Fitting a nanobody to the strands of a DUF6916 domain

How does a binder cover a surface where oily and charged side chains lie close together? The site on this DUF6916 domain-containing protein from Undibacterium is built mostly of strands, with valine, leucine and aromatic residues among lysine, glutamate and neutral polar ones. Hiding a nonpolar group from water is generally favorable, but hiding a polar group is costly unless it gets a new partner.

The target sequence is: MTISLSLFQAHTGSCFDIFFDNQQQLRLQLQEVSQKPCEPGYQAFSLLFFCDGIYQLEQNTYPLQHPELGENMIFLVPVAQQGTGVLYQATYYIKAE

The starting nanobody (VHH) is: QVQLVESGGGLVQAGGSLRLSCAASGFTSSINMVHWYRQAPGKEREWVAAIIIAGGETHYADSVKGRFTISRDNAKNTVYLQMNSLKPEDTAVYYCNVDAVTSRGTLGDYWGQGTQVTVSS

Computed backbone of the complex, before any changes:
């Protein structure tokens, strides 16, 4: 599966789901996509997700499901608390599309 | 008081070495990627190197590949840029840059004040 900056940019504000074996589900909202200048031919960018609730995901790779983007394996790092929820960041340095 | 402070710049002969530091303080969220940029007088700022903190993945501009090494000391919340085999073309102000979550829950763009590197022939 190919990570795509433009596809995530187009779906900013939408929700992704993680499904666990015990039938539990977490819903993460993609709040922001932020890009930085880097080497020509490459893209450096971050995805910022918010998940409300008392559970905090450990830093790990999770299968995030999206109705239009399908399954994406995304390495999430918890970076801050906001209200009752947690903000998670995914960071990428990849060849430009 | 969120702060990025670069240090370690100076005057060095061509072929010499310098080690730059970027120290972060006052941040309430994790920092996950650190960039180094440089800007020579009269030129646009150019990207030099990056480190992804989780996993330690590093990236370099072609012009510095093999000569510069970016690394991190997790205990000191500090990122380093080791610059070897310096050339006069490396003369610039060097800046570190991070994204970090602001108090409003968005990604903020944070820059240090810069440190001067001057390479004489």
């Amino acid at each position: 599966m190919t990570i795509s900056l433009s596809l995530f940019q187009a779906h900013t504000g939408s929700c992704f789901d993680i499904f666990f074996d015990n039938q539990q589900q977490l819903r993460l909202q993609l709040q922001e996509v932020s890009q930085k200048p880097c080497e020509p031919g490459y893209q450096a960018f971050s995805l910022l997700f918010f998940c409300d609730g008392i559970y905090q995901l450990e830093q790990n790779t999770y299968p995030l499901q999206h109705p239009e983007l399908g399954e994406n394996m995304i390495f999430l790092v918890p970076v801050a608390q906001q209200g009752t929820g947690v903000l998670y960041q995914a960071t990428y340095y990849i060849k430009a599309e | 008081q969120v702060q990025l402070v670069e240090s370690g710049g100076g005057l060095v002969q061509a072929g010499g070495s310098l080690r730059l530091s970027c120290a972060a303080s006052g941040f309430t969220s994790s920092i996950n990627m650190v960039h180094w940029y440089r800007q020579a007088p009269g030129k646009e700022r150019e990207w030099v190197a990056a480190i992804i903190i989780a996993g330690g993945e590093t990236h370099y501009a072609d012009s510095v590949k093999g000569r510069f090494t970016i690394s991190r000391d997790n205990a000191k919340n500090t990122v380093y840029l080791q610059m070897n085999s310096l050339k006069p073309e490396d003369t610039a102000v060097y800046y570190c840059n991070v994204d970090a979550v602001t108090s409003r829950g968005t990604l903020g763009d944070y820059w240090g004040q810069g440190t001067q590197v001057t390479v004489s022939s």

Residues are numbered sequentially along each chain, not by an antibody scheme. All the structures and outcomes here are computed predictions, and none has been checked by experiment.

In the starting model, the binder's first loop, CDR1, meets target Val77, Val79 and Gln89, while CDR2 lies against Phe75 and Tyr93. CDR3 reaches target Glu32, Lys36, Leu48, Val79 and Ala80, and the framework meets the target loop from Pro37 to Glu39. Each design is made from and compared with the current lead, which is at first this starting nanobody.

What happens with T106I in CDR3? The design ranks lower and is dropped. Threonine only grazes target Glu32 and Leu48, and isoleucine does the same. Losing a hydroxyl near a charged residue may be unfavorable, but the contacts do not explain the result.

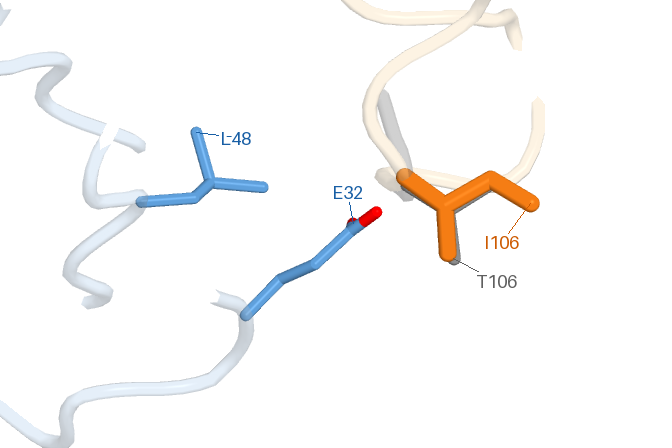
T106I is shown with the old side chain in gray, the new one in orange, and target Glu32 and Leu48 in blue. Throughout, dashed lines are the polar contacts of just the one model drawn; the discussion ignores those that don't recur across predictions.

How does S29Y/D99S fare? It ranks far lower. Binder Ser29 in CDR1 has only glancing contact with target Val79 and Ala80, whereas Asp99 in CDR3 forms a salt bridge, a pairing of opposite charges, with target Lys36. The variant cannot be placed reliably on the target. Losing the charge is a plausible cause, though the bulky tyrosine could also contribute.

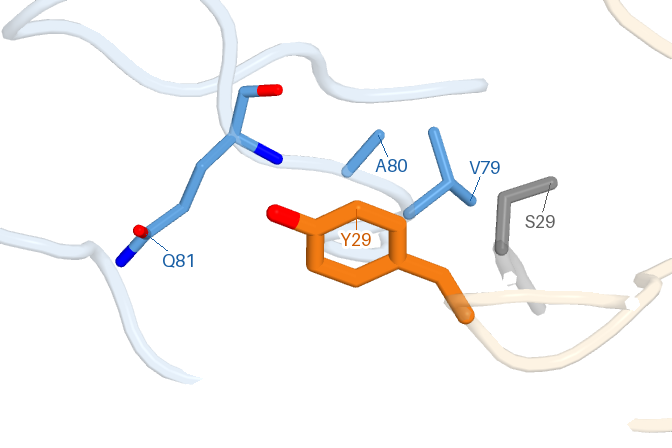
S29Y appears near target Val79, Ala80 and Gln81, with the variant laid onto the earlier design's pose.

What does V101D do in CDR3? This design also ranks far lower than the start. The valine rests against target Val79 and Ala80, and with aspartate no dependable arrangement emerges. The likely difficulty is that these nonpolar neighbors offer a carboxylate nothing in exchange for the water it gives up.

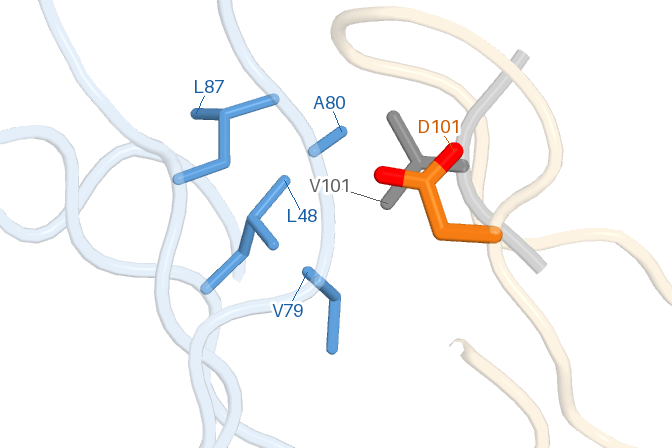
V101D is shown with target Leu48, Val79, Ala80 and Leu87.

Where does S30L/T106S land? It ranks about the same, so the current lead stays. Binder Ser30 in CDR1 lies against target Val79, and their backbones share a hydrogen bond. Leucine keeps both interactions, which is reasonable since that bond uses no side-chain atoms. Ser106, like the threonine it replaces, only skims target Glu32 and Leu48.

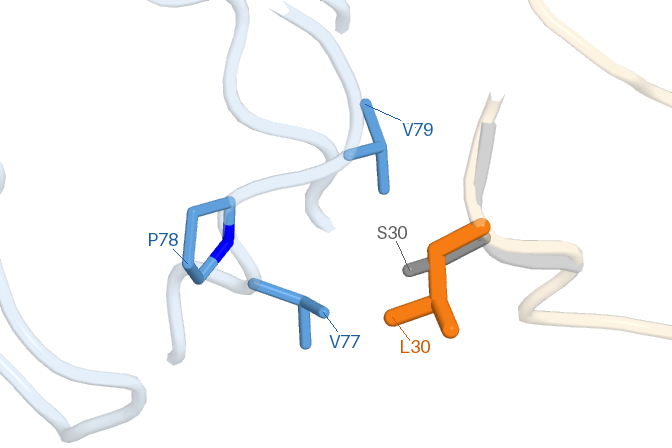
S30L is shown beside target Val77, Pro78 and Val79.

What about L107F/D109Q, both in CDR3? The pair ranks far lower. Binder Leu107 contacts target Glu32 and Leu48, with a backbone hydrogen bond to Glu32, while binder Asp109 forms a salt bridge with target Lys36. The variant has no trustworthy placement. Glutamine cannot supply the lost charge, but this design alone cannot separate that effect from the effect of the larger ring.

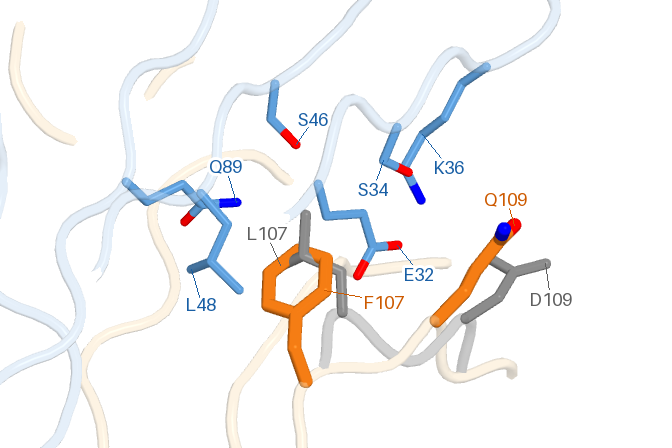
L107F/D109Q is shown among target Glu32, Ser34, Lys36, Ser46, Leu48 and Gln89.

How does N32S in CDR1 compare? It ranks far below the current lead. Asparagine rests on target Val77 and Gln89 and hydrogen-bonds to the latter. Serine bonds to target Gln89 and Thr91 but loses the packing, and binder Ser30 loses both its backbone bond and its contact with target Val79. A new hydrogen bond apparently does not make up for a loop that is less well seated.

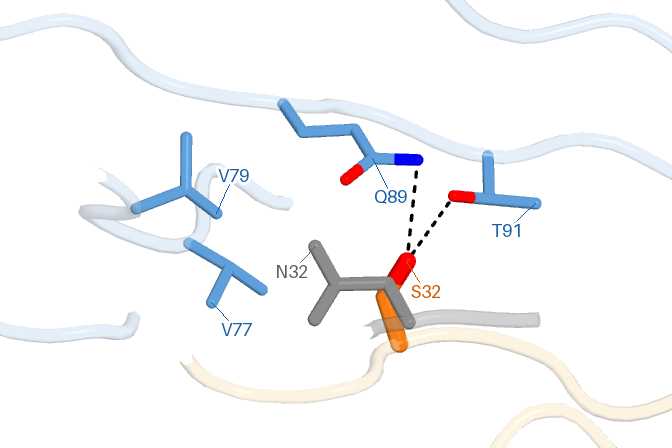
N32S is shown with target Val77, Val79, Gln89 and Thr91.

What comes of L107G/D109E? The result ranks far lower, with no reliable model of the complex. Glycine removes the side chain that lay against target Glu32 and Leu48 and makes the backbone more flexible. Glutamate keeps the charge that paired with target Lys36 but carries it farther out. Either substitution could be responsible.

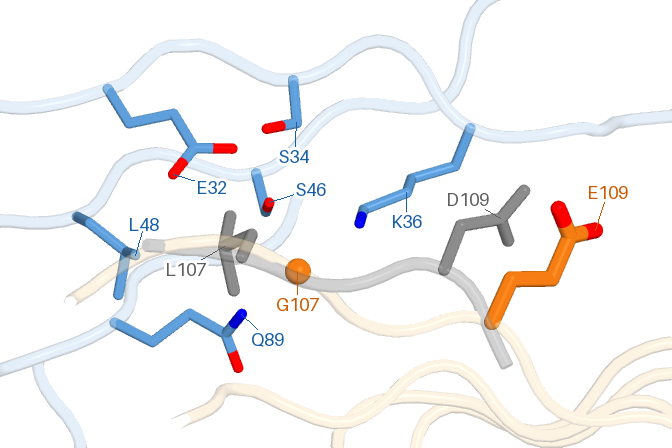
L107G/D109E is drawn with target Glu32, Ser34, Lys36, Ser46, Leu48 and Gln89.

What does S30I/M33Q do in CDR1? It ranks higher and becomes the current lead, carrying both substitutions forward. Ile30 keeps serine's backbone bond and contact with target Val79, now with a nonpolar side chain. Met33 only brushed target Thr91 and Tyr92, whereas Gln33 settles against Thr91 and hydrogen-bonds to target Ser46. Framework Asp62 also gains a backbone hydrogen bond to target Glu39. Isoleucine beside valine and an amide beside a hydroxyl are both sensible matches, but they arrive together and neither can take sole credit.

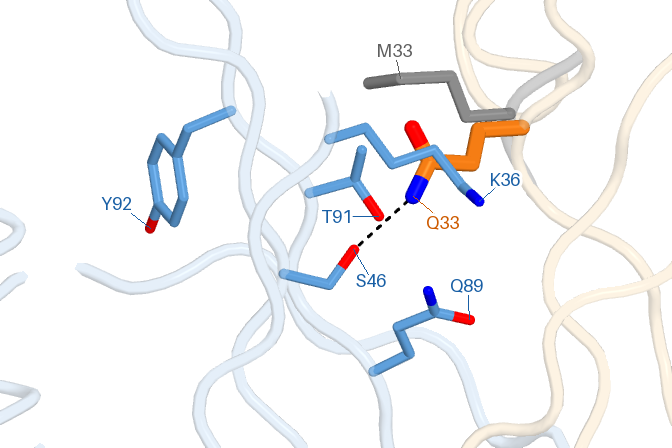
M33Q is shown with target Lys36, Ser46, Gln89, Thr91 and Tyr92.

How does G105N in CDR3 turn out? It ranks far lower. The glycine makes only faint contact with target Gln31, Leu48, Gln82 and Leu87, yet the asparagine variant cannot be positioned with confidence. Lost contacts hardly explain this. The loop may need a bend that glycine adopts easily, or there may be no room for a side chain.

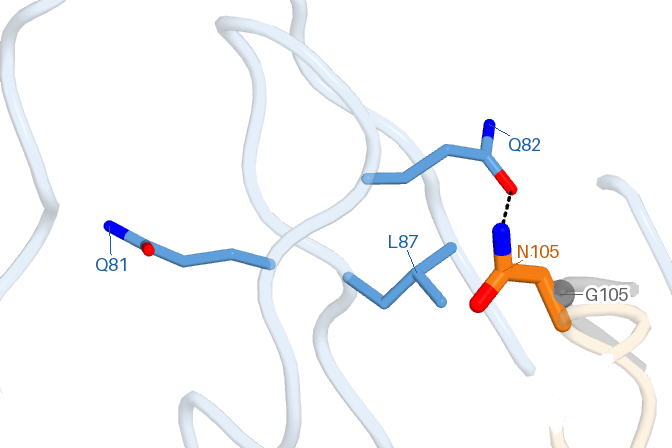
G105N is shown near target Gln81, Gln82 and Leu87.

What if I30S restores the serine while Gln33 stays? The design ranks far lower. Binder position 30 loses its backbone bond to target Val79, along with any consistent target contact. The interface also shifts: binder Asn32 moves from target Val77 to Val79, Gln33 trades its bond to target Ser46 for one to Thr91, Asp99 gains a bond to target Gln89, and Trp47 leaves target Cys38. Isoleucine therefore matters in this background, perhaps by holding CDR1 in register.

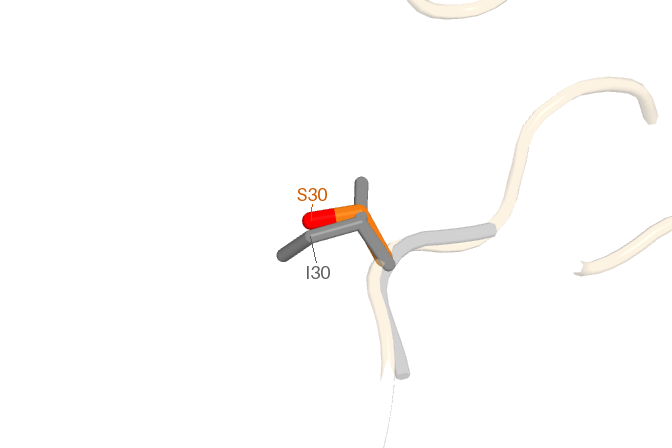
I30S is shown with the old binder laid onto the new pose and no target residue close enough to draw.

Where does I30Y/V98W rank? Far lower, and its placement on the target is uncertain. Tyrosine replaces the isoleucine against target Val79, and tryptophan replaces a CDR3 valine that scarcely reaches target Lys36. Either large ring might crowd the interface or distort its own loop.

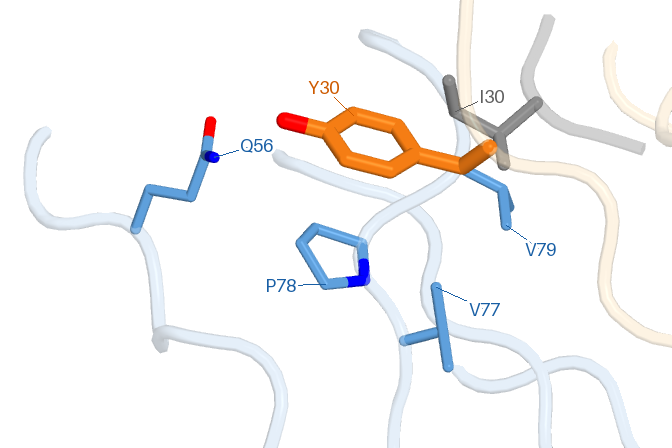
I30Y is shown with target Gln56, Val77, Pro78 and Val79.

What does L107F do by itself? The design ranks higher and takes over as the current lead. Phenylalanine keeps leucine's backbone bond to target Glu32 and its contacts with Glu32 and Leu48, and it extends over Ser34, Ser46, Leu47 and Gln89. Nearby, binder Asp99 gains a hydrogen bond to target Ser34, and Val101 meets target Leu48. The broad, flat ring seems to cover these strands more fully. In hindsight, D109Q is the likelier culprit in L107F/D109Q, although CDR1 has changed since then.

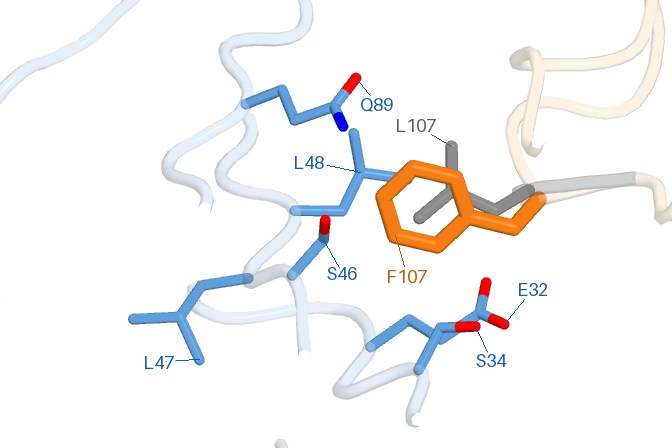
L107F is shown with target Glu32, Ser34, Ser46, Leu47, Leu48 and Gln89.

How does N32R fare in CDR1? It ranks far lower. In the current lead, Asn32 lies against target Val77 and now hydrogen-bonds to Thr91, while the arginine variant yields no convincing complex. Since both the shorter serine and the longer, charged arginine do poorly, this spot appears to suit a neutral polar side chain of asparagine's size.

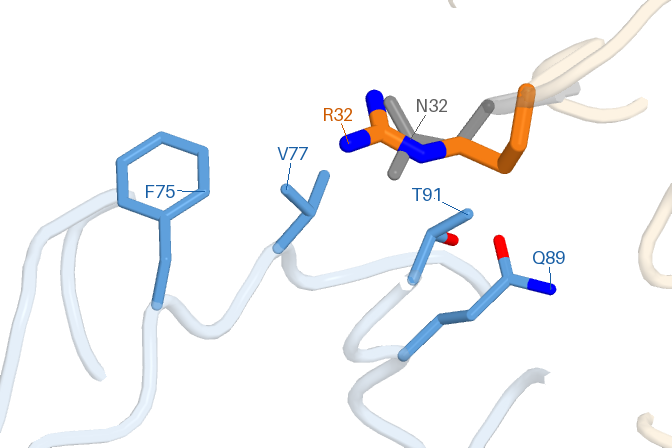
N32R is shown with target Phe75, Val77, Gln89 and Thr91.

What follows from I30W/V101W? This pair ranks far lower too, without a dependable placement. Binder Ile30 had rested against target Val79, and Val101 against target Leu48 and Ala80. Tryptophan is also largely nonpolar, so its size or shape is the more probable obstacle, though at which position is unresolved.

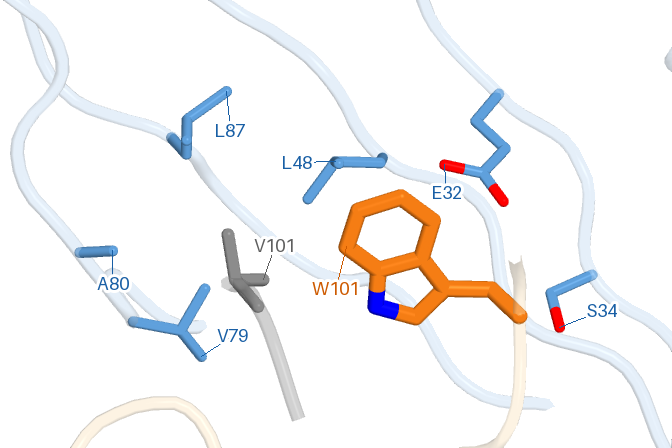
V101W appears near target Leu48, Val79, Ala80 and Leu87, with the variant laid onto the earlier design's pose.

What if I30S/Q33M restores the original CDR1 while Phe107 stays? The design ranks lower, so Ile30 and Gln33 remain. Methionine still contacts target Thr91 but lacks glutamine's bond to Ser46, and binder Asn32 loses target Val77. Here Ser30 keeps its backbone bond and contact with target Val79, unlike in I30S alone. How well serine sits at this position thus seems to depend on the rest of the binder.

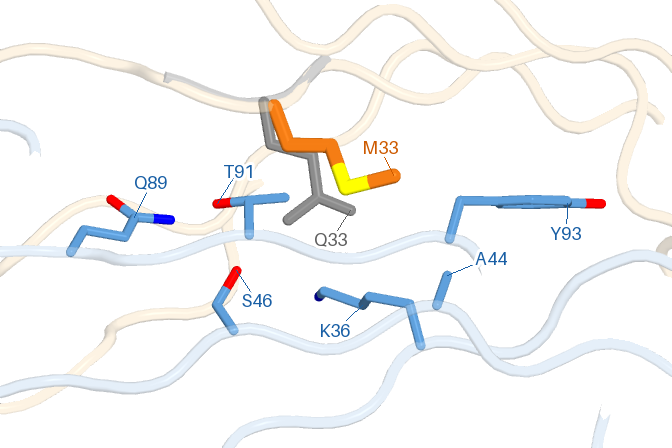
Q33M is shown with target Lys36, Ala44, Ser46, Gln89, Thr91 and Tyr93.

What is the effect of F107S? The design ranks far below the current lead. The ring had spanned the target from Glu32 and Ser34 across Leu48 to Gln89, and the serine variant has no reliable position. A small polar side chain presumably leaves much of that patch uncovered.

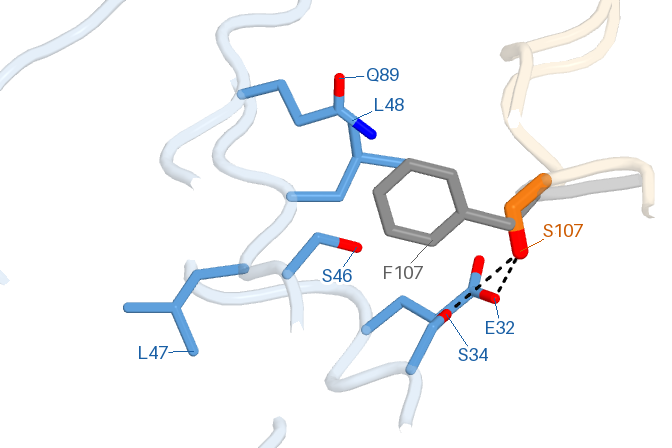
F107S is drawn with target Glu32, Ser34, Ser46, Leu47, Leu48 and Gln89.

How does I30L/H59A compare? It ranks lower. Leu30 preserves the backbone bond and contact with target Val79, Ala59 in CDR2 still meets target Tyr93 as histidine did, and binder Asp62 gains contact with target Glu39. These contacts do not account for the drop. Alanine may cover less of the tyrosine, or leucine's different branching may fit less snugly.

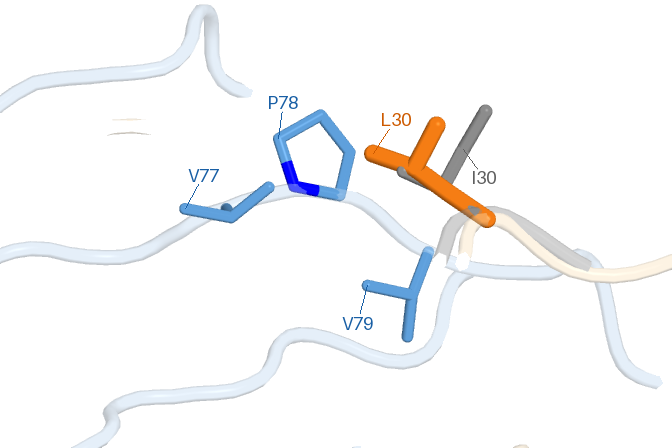
I30L is shown beside target Val77, Pro78 and Val79.

What about A54N/F107M? Together they rank far lower. Asn54 in CDR2 touches target Phe75, as alanine did. Met107 keeps the backbone bond to target Glu32 and much of the ring's footprint, but no longer reaches Leu47 or Gln89. Elsewhere, binder Asn32 switches its bond from target Thr91 to Gln89, Gln33 loses its bond to target Ser46, and Ile52 loses contact with target Thr91. A flexible chain in place of a ring, a polar amide against Phe75, or both may unsettle the fit.

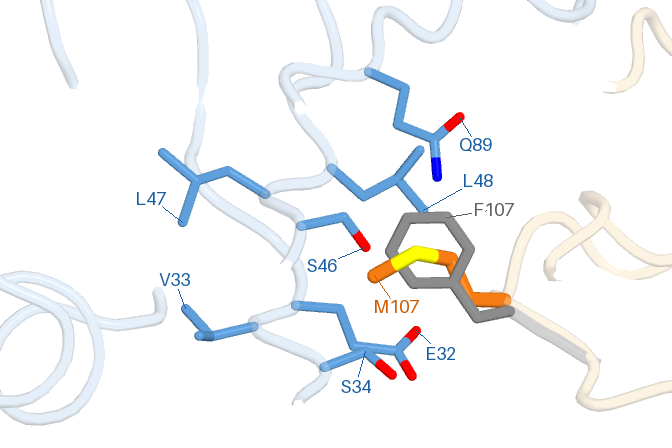
F107M is shown among target Glu32, Ser34, Ser46, Leu47, Leu48 and Gln89.

Where does Q33Y in CDR1 land? It ranks about level with the current lead, which keeps its glutamine. Tyrosine stays against target Thr91 and replaces the bond to Ser46 with one to the backbone of target Tyr92, while binder Asn32 loses its bond to Thr91. The gains and losses may roughly cancel, suggesting that this position can use different hydrogen-bond partners.

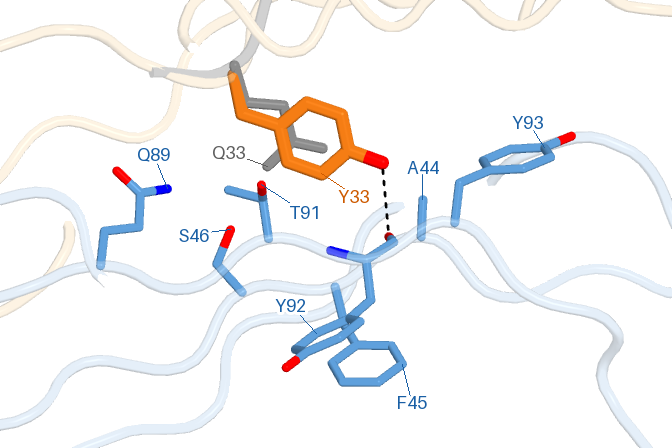
Q33Y is shown with target Ser46, Gln89, Thr91, Tyr92 and Tyr93.

The best design overall carries S30I/M33Q/L107F. It ranks far higher than the start, and its interface is predicted with confidence.

Its sequence is: QVQLVESGGGLVQAGGSLRLSCAASGFTSIINQVHWYRQAPGKEREWVAAIIIAGGETHYADSVKGRFTISRDNAKNTVYLQMNSLKPEDTAVYYCNVDAVTSRGTFGDYWGQGTQVTVSS

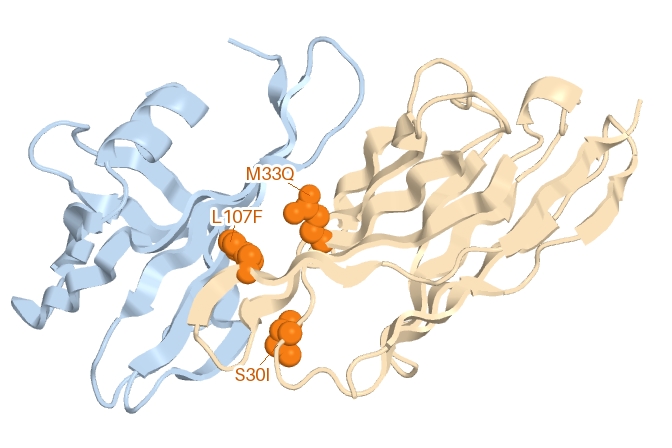
The whole final complex shows the target in pale blue and the binder in pale orange, with the S30I/M33Q/L107F side chains as orange spheres.

What, then, does this target want from a binder? In CDR3, the predictions favor a flat aromatic ring at position 107, where phenylalanine covers the strands around target Ser34, Ser46 and Leu48. They also favor keeping compact, nonpolar Val101 against target Leu48 and Ala80, and glycine at 105. Binder Asp99 and Asp109 pair with target Lys36, supported by His35 and Asn97. Both aspartates look worth keeping, though neither is ever changed alone.

In CDR1, the predictions favor isoleucine at 30, with its backbone bonded to target Val79, and asparagine at 32 between target Val77 and Thr91. Position 33 suits a side chain that can both lie against Thr91 and make a hydrogen bond, as glutamine and tyrosine do. Binder Tyr37, Trp47, Ile52, Ala54, His59 and Asp62 complete the modelled interface, but their individual contributions remain untested.

The predictions weigh against aspartate at binder position 101, serine at 107, asparagine at 105, serine or arginine at 32 and, less strongly, isoleucine at 106. Large rings at 29, 30, 98 and 101 are also suspect, though only from paired substitutions. Across this mixed surface, the favored binder keeps partners for the target's polar groups and adds nonpolar bulk only where its shape fits.